Designing a minibinder against DnaJ homolog subfamily C member 27

The target is chordate DnaJ homolog subfamily C member 27: MEANIPKRKDPGKSLRIKVISMGNAEVGKVRNEFYKDTQGVILVYDVGQKDSFDALDAWLAEMKQDLGPHGNMENIVFAVCANKIDCAKHRCVDESEGRLWAESKGFLYFETSAQTGEGISEMFQTFYVSIVDLCENGGKRPITNSSASFTKEQADTIRRIRNSKDSWDMLGVKPGDSRDEVNKAYRKLAVLLHPDKCVAPGSEDAFKAVVNARTALLKNIK

The starting minibinder has 63 residues: RYRVTVKVYRASDDATDEERRRAREAQERGFTIGTTDEEGMEVIHIILRHGYLVEVIIEELPQ

Modelled complex:
Amino acid sequence: MEANIPKRKDPGKSLRIKVISMGNAEVGKVRNEFYKDTQGVILVYDVGQKDSFDALDAWLAEMKQDLGPHGNMENIVFAVCANKIDCAKHRCVDESEGRLWAESKGFLYFETSAQTGEGISEMFQTFYVSIVDLCENGGKRPITNSSASFTKEQADTIRRIRNSKDSWDMLGVKPGDSRDEVNKAYRKLAVLLHPDKCVAPGSEDAFKAVVNARTALLKNIK
Amino acid sequence: RYRVTVKVYRASDDATDEERRRAREAQERGFTIGTTDEEGMEVIHIILRHGYLVEVIIEELPQ
């Protein structure tokens, strides 16, 4: 493997990368001392274990609290690694779900297999390049390095639709609401998620689900 | 050229004795990123499967 790794201005100084596996209670509260002098963080979850993926939100909230309002998250490159620990297990977090979470936060996203080794070398090479680029740019992320292809609102909406319990919940309306209220809620979501305006991971499936939910609800309203 | 050192702060309880041994050896030796050293990349593969809190230290070697 002969990847072209960028040369640093200060080659005698080490780069420190933290790798954190989600979903273990013993990892729960990582202290802010752990992040000191850290240039990169990789968050690893098991695609076969939904709880490890769900732990990402709690981790992010705790890290923001630990670093404080003036925390230097801008100086740290973050990546999410969707890892296949056991290829025989059924995958319960699909790629679009994980990628949506990571990219909506401005994090890099990688698919790896701990069992086969697939993706691991590429992840470290790409991640290392991103860290060096950040260090050479004075701790500011290049604008072109972030995903500017979809908004936080689009990402949050797709996640909410994926996790909705029924068609009423999906459209954000209540049983008993009129056809006009259902159609108004639908149009708001359709504009937000329309393929002409939204390229976020999972947006096409979310749009189809919203269309189906509208159809189902209107059948039962006179 | 870069040397990579791996420090494992917490390891999974379900790691095998062989995996623990290989992780300890990686911590002691390090390995070089950007080479054809597949054993070093295999050790990272094992650590990612069984490490919970890991630090990876990358040092640029003199040319």

The binder's third strand pairs with a target strand running from Leu15 to Ser21. Its second helix lies against target Ile120, Phe124 and the Ala114 to Gly117 loop. Nothing here is measured: the structures are computed, and each effect on binding is a prediction drawn from scoring their interfaces. Every trial mutates the incumbent, the best binder so far.

1. Binder Glu60 hydrogen-bonds to the backbone of target Arg8 and rests against Pro11. What does E60I do? Result: The variant comes out behind in the prediction and cannot be placed reliably. Isoleucine's side chain cannot form that hydrogen bond, which may contribute.

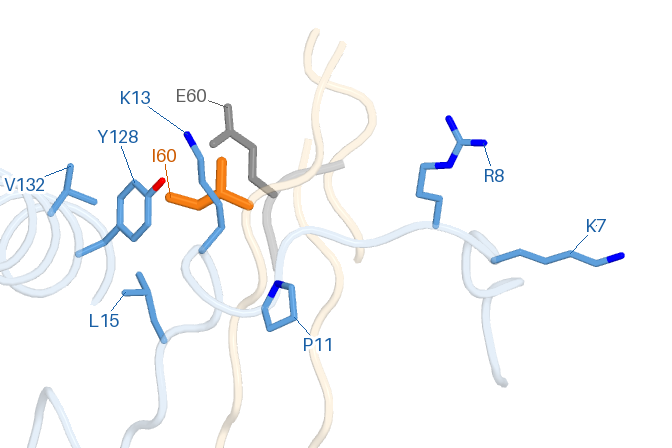
E60I near target Arg8 and Pro11, with the old side chain gray, the new one orange and target residues blue. In every panel, a dashed line is a polar contact in that particular model; a bond that most other predictions lack is treated as absent in the text.

2. Binder His45 lies along the target's Ala114 loop and bonds to its backbone, while binder Gly51 makes a backbone hydrogen bond to target Ser21. What follows from H45R with G51V? Result: Predicted binding is essentially unchanged, and the incumbent stays. Arg45 touches target Ala114 and Gly117 without the bond, and Val51 only grazes Ser21. A new bond from binder Arg10 to the backbone of target Lys29 may offset these losses.

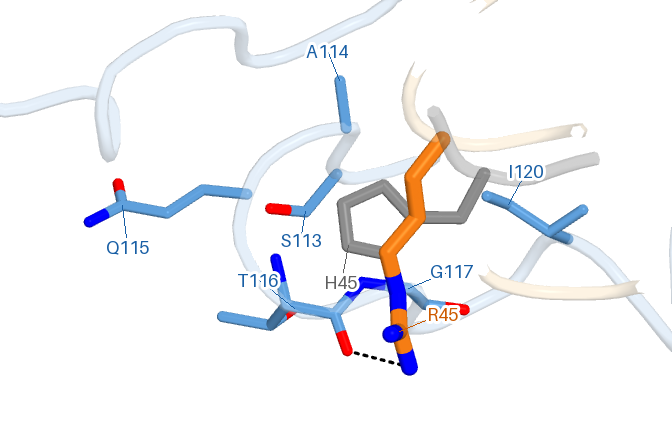
H45R beside target Ala114, Thr116 and Gly117.

3. Binder Val56 pairs with target Ile17 and touches Phe124. What if V56L accompanies H45M, which replaces that loop-bound histidine? Result: Predicted binding is improved, and both mutations are carried forward. Met45 spans target Ala114 through Gly117, while Leu56 keeps the old contacts and adds target Val19. Both longer, nonpolar side chains plausibly fill space better, though neither can be credited separately.

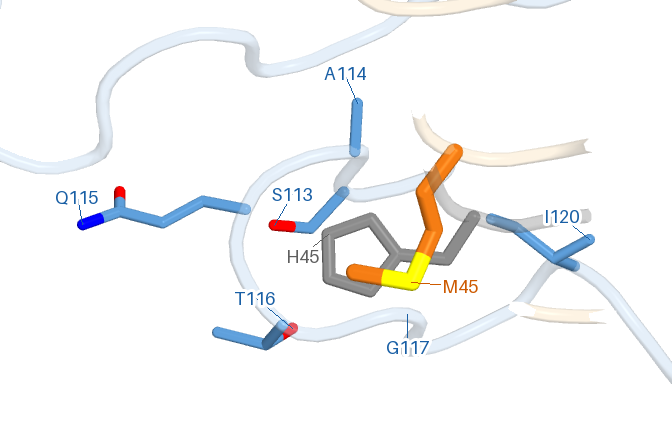
H45M beside target Ala114 through Gly117.

4. Binder Arg10 now only brushes target Ala25, Glu26 and Trp59. Does R10I matter? Result: It is predicted to be tolerated, but is not kept. Ile10 sits against Glu26, perhaps compensating for hydrogen bonds to target Ser21 lost elsewhere.

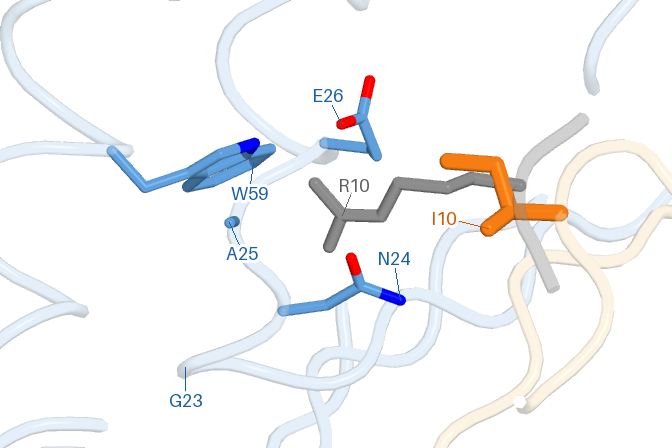
R10I near target Ala25, Glu26 and Trp59.

5. Binder Met41 contacts target Ile120, and binder Arg49 bonds to the backbone of target Ala114. How do M41L and R49I fare together? Result: The pair is predicted to be severely damaging. No dependable arrangement of the complex emerges. Losing arginine's hydrogen bond is a possible cause, but either mutation could be responsible.

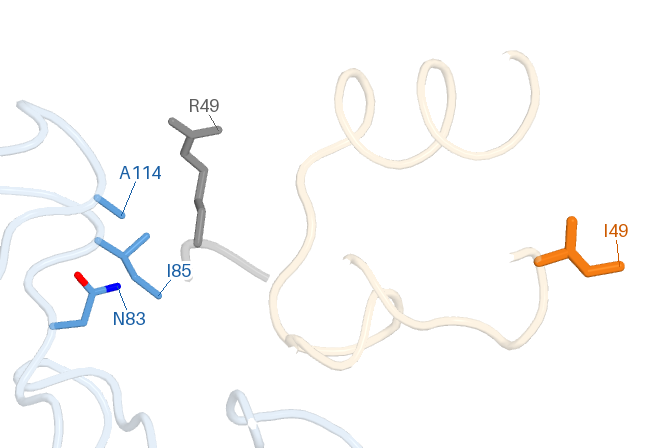
R49I overlaid near target Asn83, Ile85 and Ala114.

6. Binder Leu56 pairs with target Ile17 and nestles against Val19 and Phe124. What happens with L56T? Result: Predicted binding is reduced. The strand slips in register, so Thr56 pairs with target Val19 and binder Val54 with target Ser21. Threonine is probably too small and polar for this hydrophobic patch.

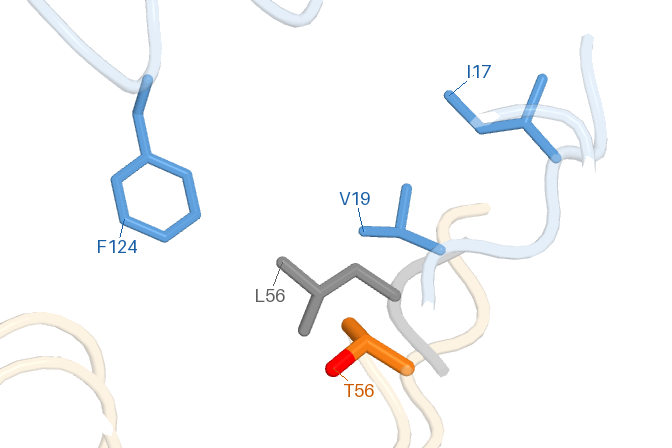
L56T among target Ile17, Val19 and Phe124.

7. Binder Val54 pairs with and leans on target Val19, while binder Arg10 skims the Glu26 region of the target. What about R10T plus V54L? Result: The variant is inferior by the score. Thr10 bonds to target Asn24 and touches Glu26, and Leu54 retains the Val19 contacts. Backbone pairing between binder Tyr52 and target Ser21 disappears, however, which may outweigh the additions.

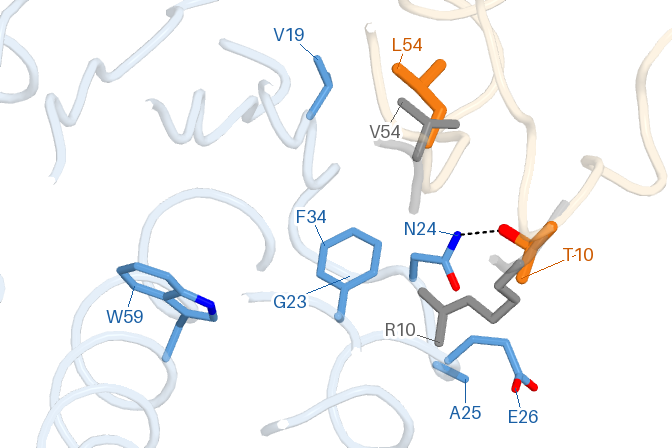
V54L and R10T with target Val19, Asn24 and Glu26.

8. Binder Tyr2 rests on target Tyr128. What comes of removing its ring with Y2A? Result: The prediction is about level, so the incumbent remains. Ala2 has no stable target contact, while binder Glu60 gains a hydrogen bond to Tyr128. The ring appears dispensable.

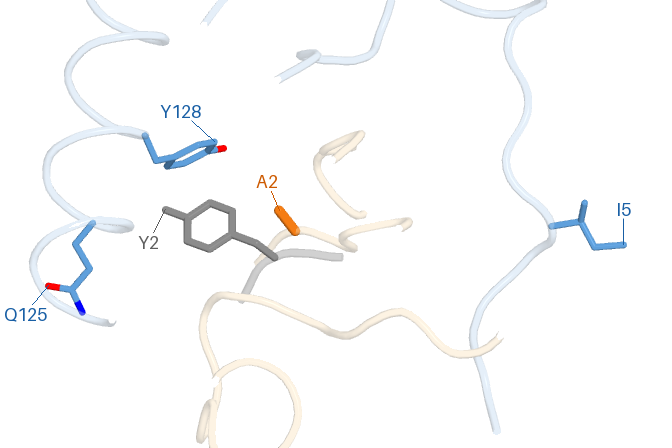
Y2A near target Ile5, Gln125 and Tyr128.

9. Binder Arg49 hydrogen-bonds to the backbone of target Ala114. How does R49L compare? Result: It comes out behind in the prediction. Leu49 meets target Ile85, but the binder shifts and its Ile33 leaves target Phe124. Arginine's bond may help position the helix.

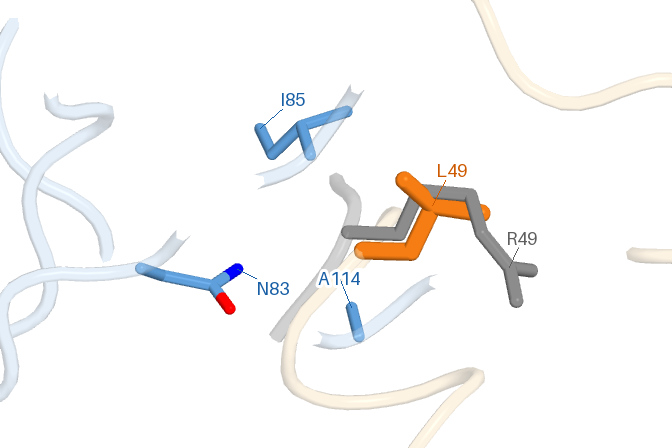
R49L beside target Asn83, Ile85 and Ala114.

10. Binder Ala23, in the first helix, has no lasting contact with the target. What should we expect from A23L? Result: Predicted binding is greatly improved, making this the new incumbent. Leu23 has no lasting contact either, so the contacts do not explain the gain. Better packing within the binder is one conjecture.

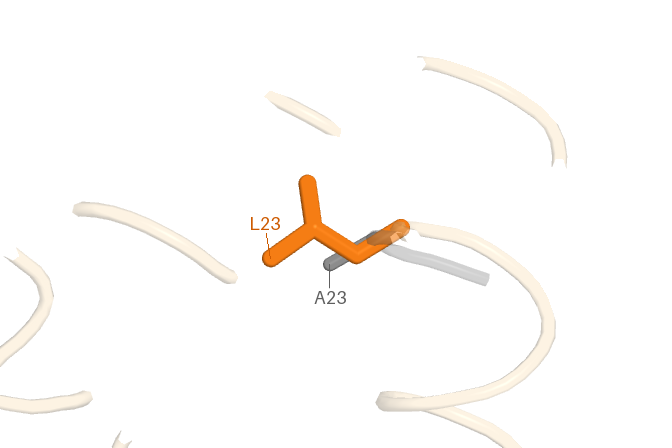
A23L, with no target residue near enough to draw.

11. Binder Glu55 forms salt bridges with target Arg16 and Lys18. What is the effect of E55Y? Result: The variant falls far behind in the prediction. Tyr55 still touches Lys18, but the salt bridges vanish and the binder moves. These basic target residues probably need an acidic partner.

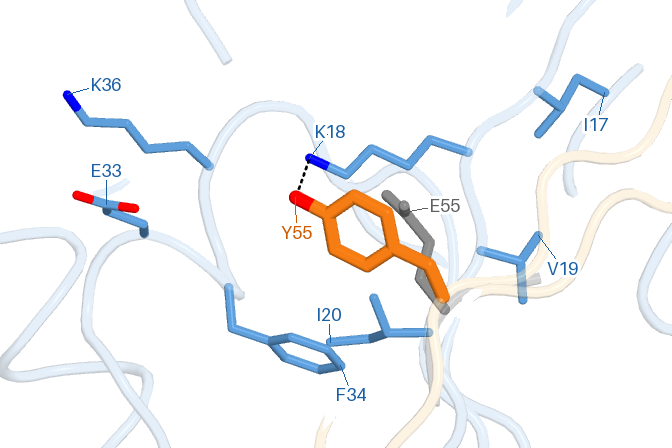
E55Y near target Lys18, Glu33 and Phe34.

12. Binder Met45 covers target Ala114 through Gly117. Where does M45T land? Result: It is markedly inferior by the score. Thr45 scarcely reaches Ala114, the binder shifts, and its Ile44 loses target Phe124. A short, beta-branched side chain likely suits neither the reach to this loop nor the binder's helix.

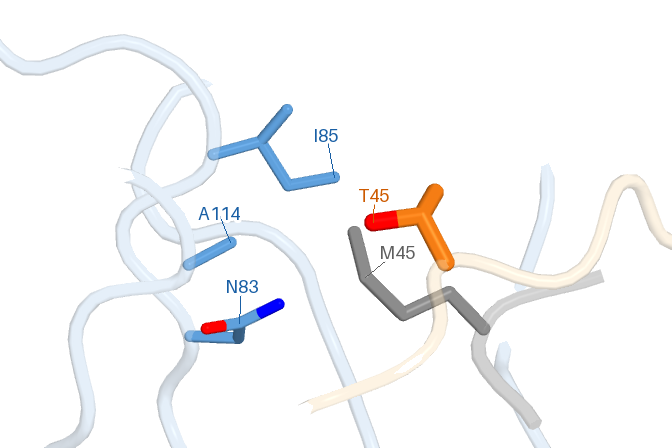
M45T overlaid near target Asn83, Ile85 and Ala114.

13. The backbone of binder Ile47 bonds to target Ser21, and binder Gly51 lightly touches target Ser21, Gly23 and Asn24. What do I47A and G51Y do together? Result: Predicted binding is sharply reduced. Ala47 makes no consistent target contact, Tyr51 merely grazes Ser21, and binder Ile44 loses target Ile120. The helix may be less well seated, though this trial alone cannot say which mutation is responsible.

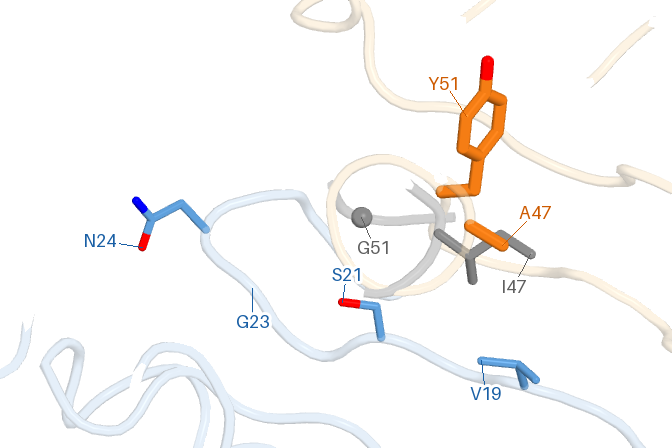
G51Y and I47A with target Val19, Ser21 and Asn24.

14. Binder Met45 lies along the target's Ala114 loop, and binder Arg49 bonds to its backbone. What if both become aromatic, through M45Y and R49F? Result: The combination is predicted to be damaging. The binder repositions, with Phe49 among target Val44, Cys81, Ile120, Met123 and Phe124, and Tyr45 lacking a stable partner. The new hydrophobic packing apparently does not repay leaving the loop.

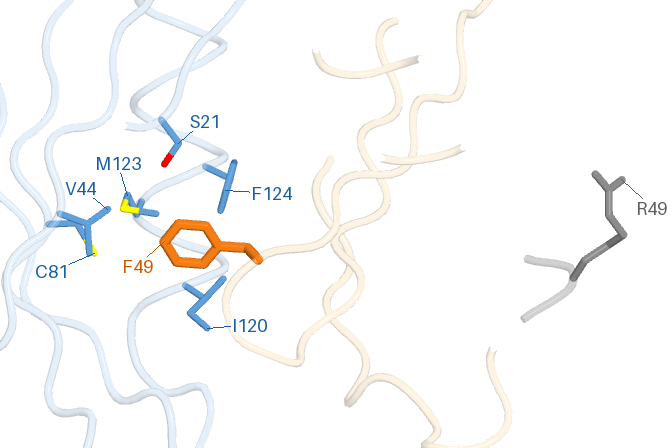
R49F overlaid among target Val44, Cys81, Ile120, Met123 and Phe124.

15. Return to binder Glu55 and its salt bridges with target Arg16 and Lys18. How does E55R perform? Result: It is far inferior by the score, and the binder's placement becomes uncertain. Repulsion between positive charges is a likely factor, and the tyrosine variant suggests that losing the acid is already costly.

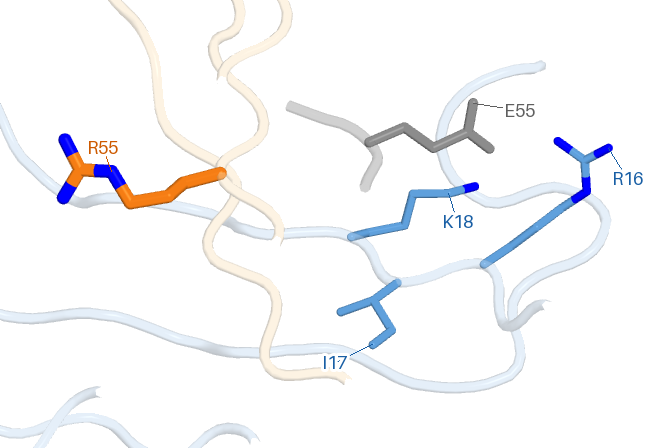
E55R overlaid beside target Arg16, Ile17 and Lys18.

16. Binder Gly51 has only glancing contact with target Ser21, Gly23 and Asn24. What does G51Y do alone? Result: Predicted binding is about unchanged, and the mutation is not adopted. The Tyr51 backbone bonds to Ser21, while binder Ile47 and His50 lose their bonds to it, perhaps an even trade. This implicates I47A in trial 13, at least alongside Tyr51.

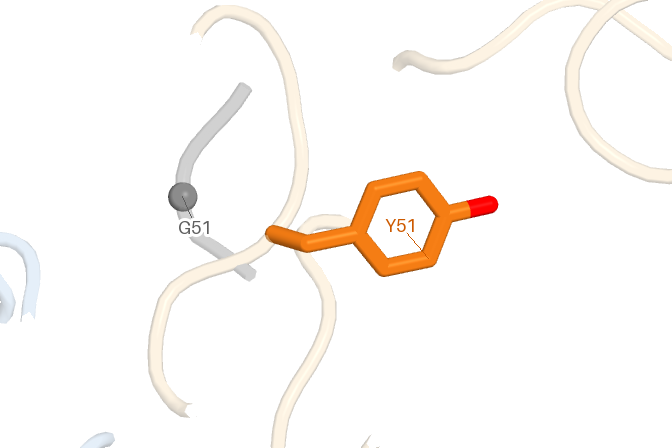
G51Y in overlay, with no target residue close enough to show.

17. Binder Arg49 bonds to target Ala114, and binder Glu55 bridges target Arg16 and Lys18. What happens when R49Q joins E55R? Result: The pair comes out far behind in the prediction, with no trustworthy placement. E55R alone causes a large drop, so we learn little about Gln49 except that it offers no rescue.

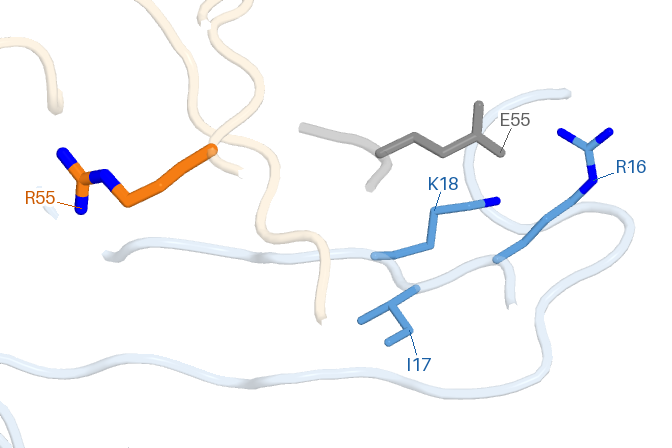
E55R in overlay with target Arg16, Ile17 and Lys18.

18. Binder Gly51 still skims target Ser21, Gly23 and Asn24. What does G51V do by itself? Result: It is predicted to be advantageous and joins the incumbent. The Val51 backbone bonds to Ser21 in place of binder Ile47 and His50, and binder Tyr52 gains packing against target Asn24, Glu26 and Val27. That packing may explain the benefit. The level outcome in trial 2 comes with H45R and an earlier design, so valine's effect may depend on context.

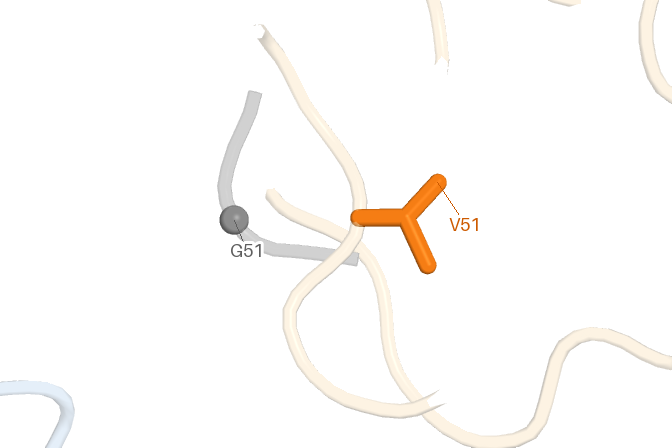
G51V in overlay, with no target residue within drawing range.

The best design overall carries A23L, H45M, G51V and V56L, and comes out far ahead of the start in the prediction, with a confidently modelled interface: RYRVTVKVYRASDDATDEERRRLREAQERGFTIGTTDEEGMEVIMIILRHVYLVELIIEELPQ

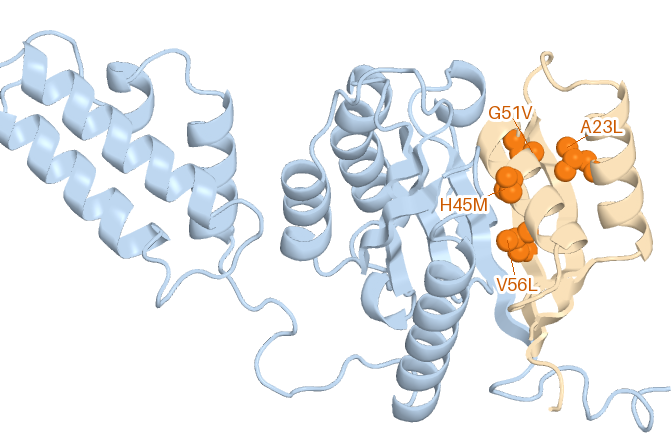
The final complex, with the target pale blue, the binder pale orange and side chains that differ from the start as orange spheres.

What, then, does this target want from a binder? The predictions favor a strand whose residues 52, 54, 56 and 58 pair with target Ser21, Val19, Ile17 and Leu15. Along it, they favor glutamate at 55 facing target Arg16 and Lys18, and a nonpolar side chain such as leucine at 56 against target Val19 and Phe124.

On the binder's second helix, the favored design sets hydrophobic Met41, Ile44 and Leu48 around target Ile120. It lays a long, flexible Met45 along the target's Ala114 loop, bonds Arg49 to that loop's backbone, and retains Ile47. The predictions also favor valine at binder position 51 and leucine at 23, away from the interface, while positions 2 and 10 allow some latitude.

They disfavor losing the acid at binder position 55, placing threonine at 45 or 56, exchanging Arg49 for a hydrophobic residue and, probably, trimming Ile47 to alanine.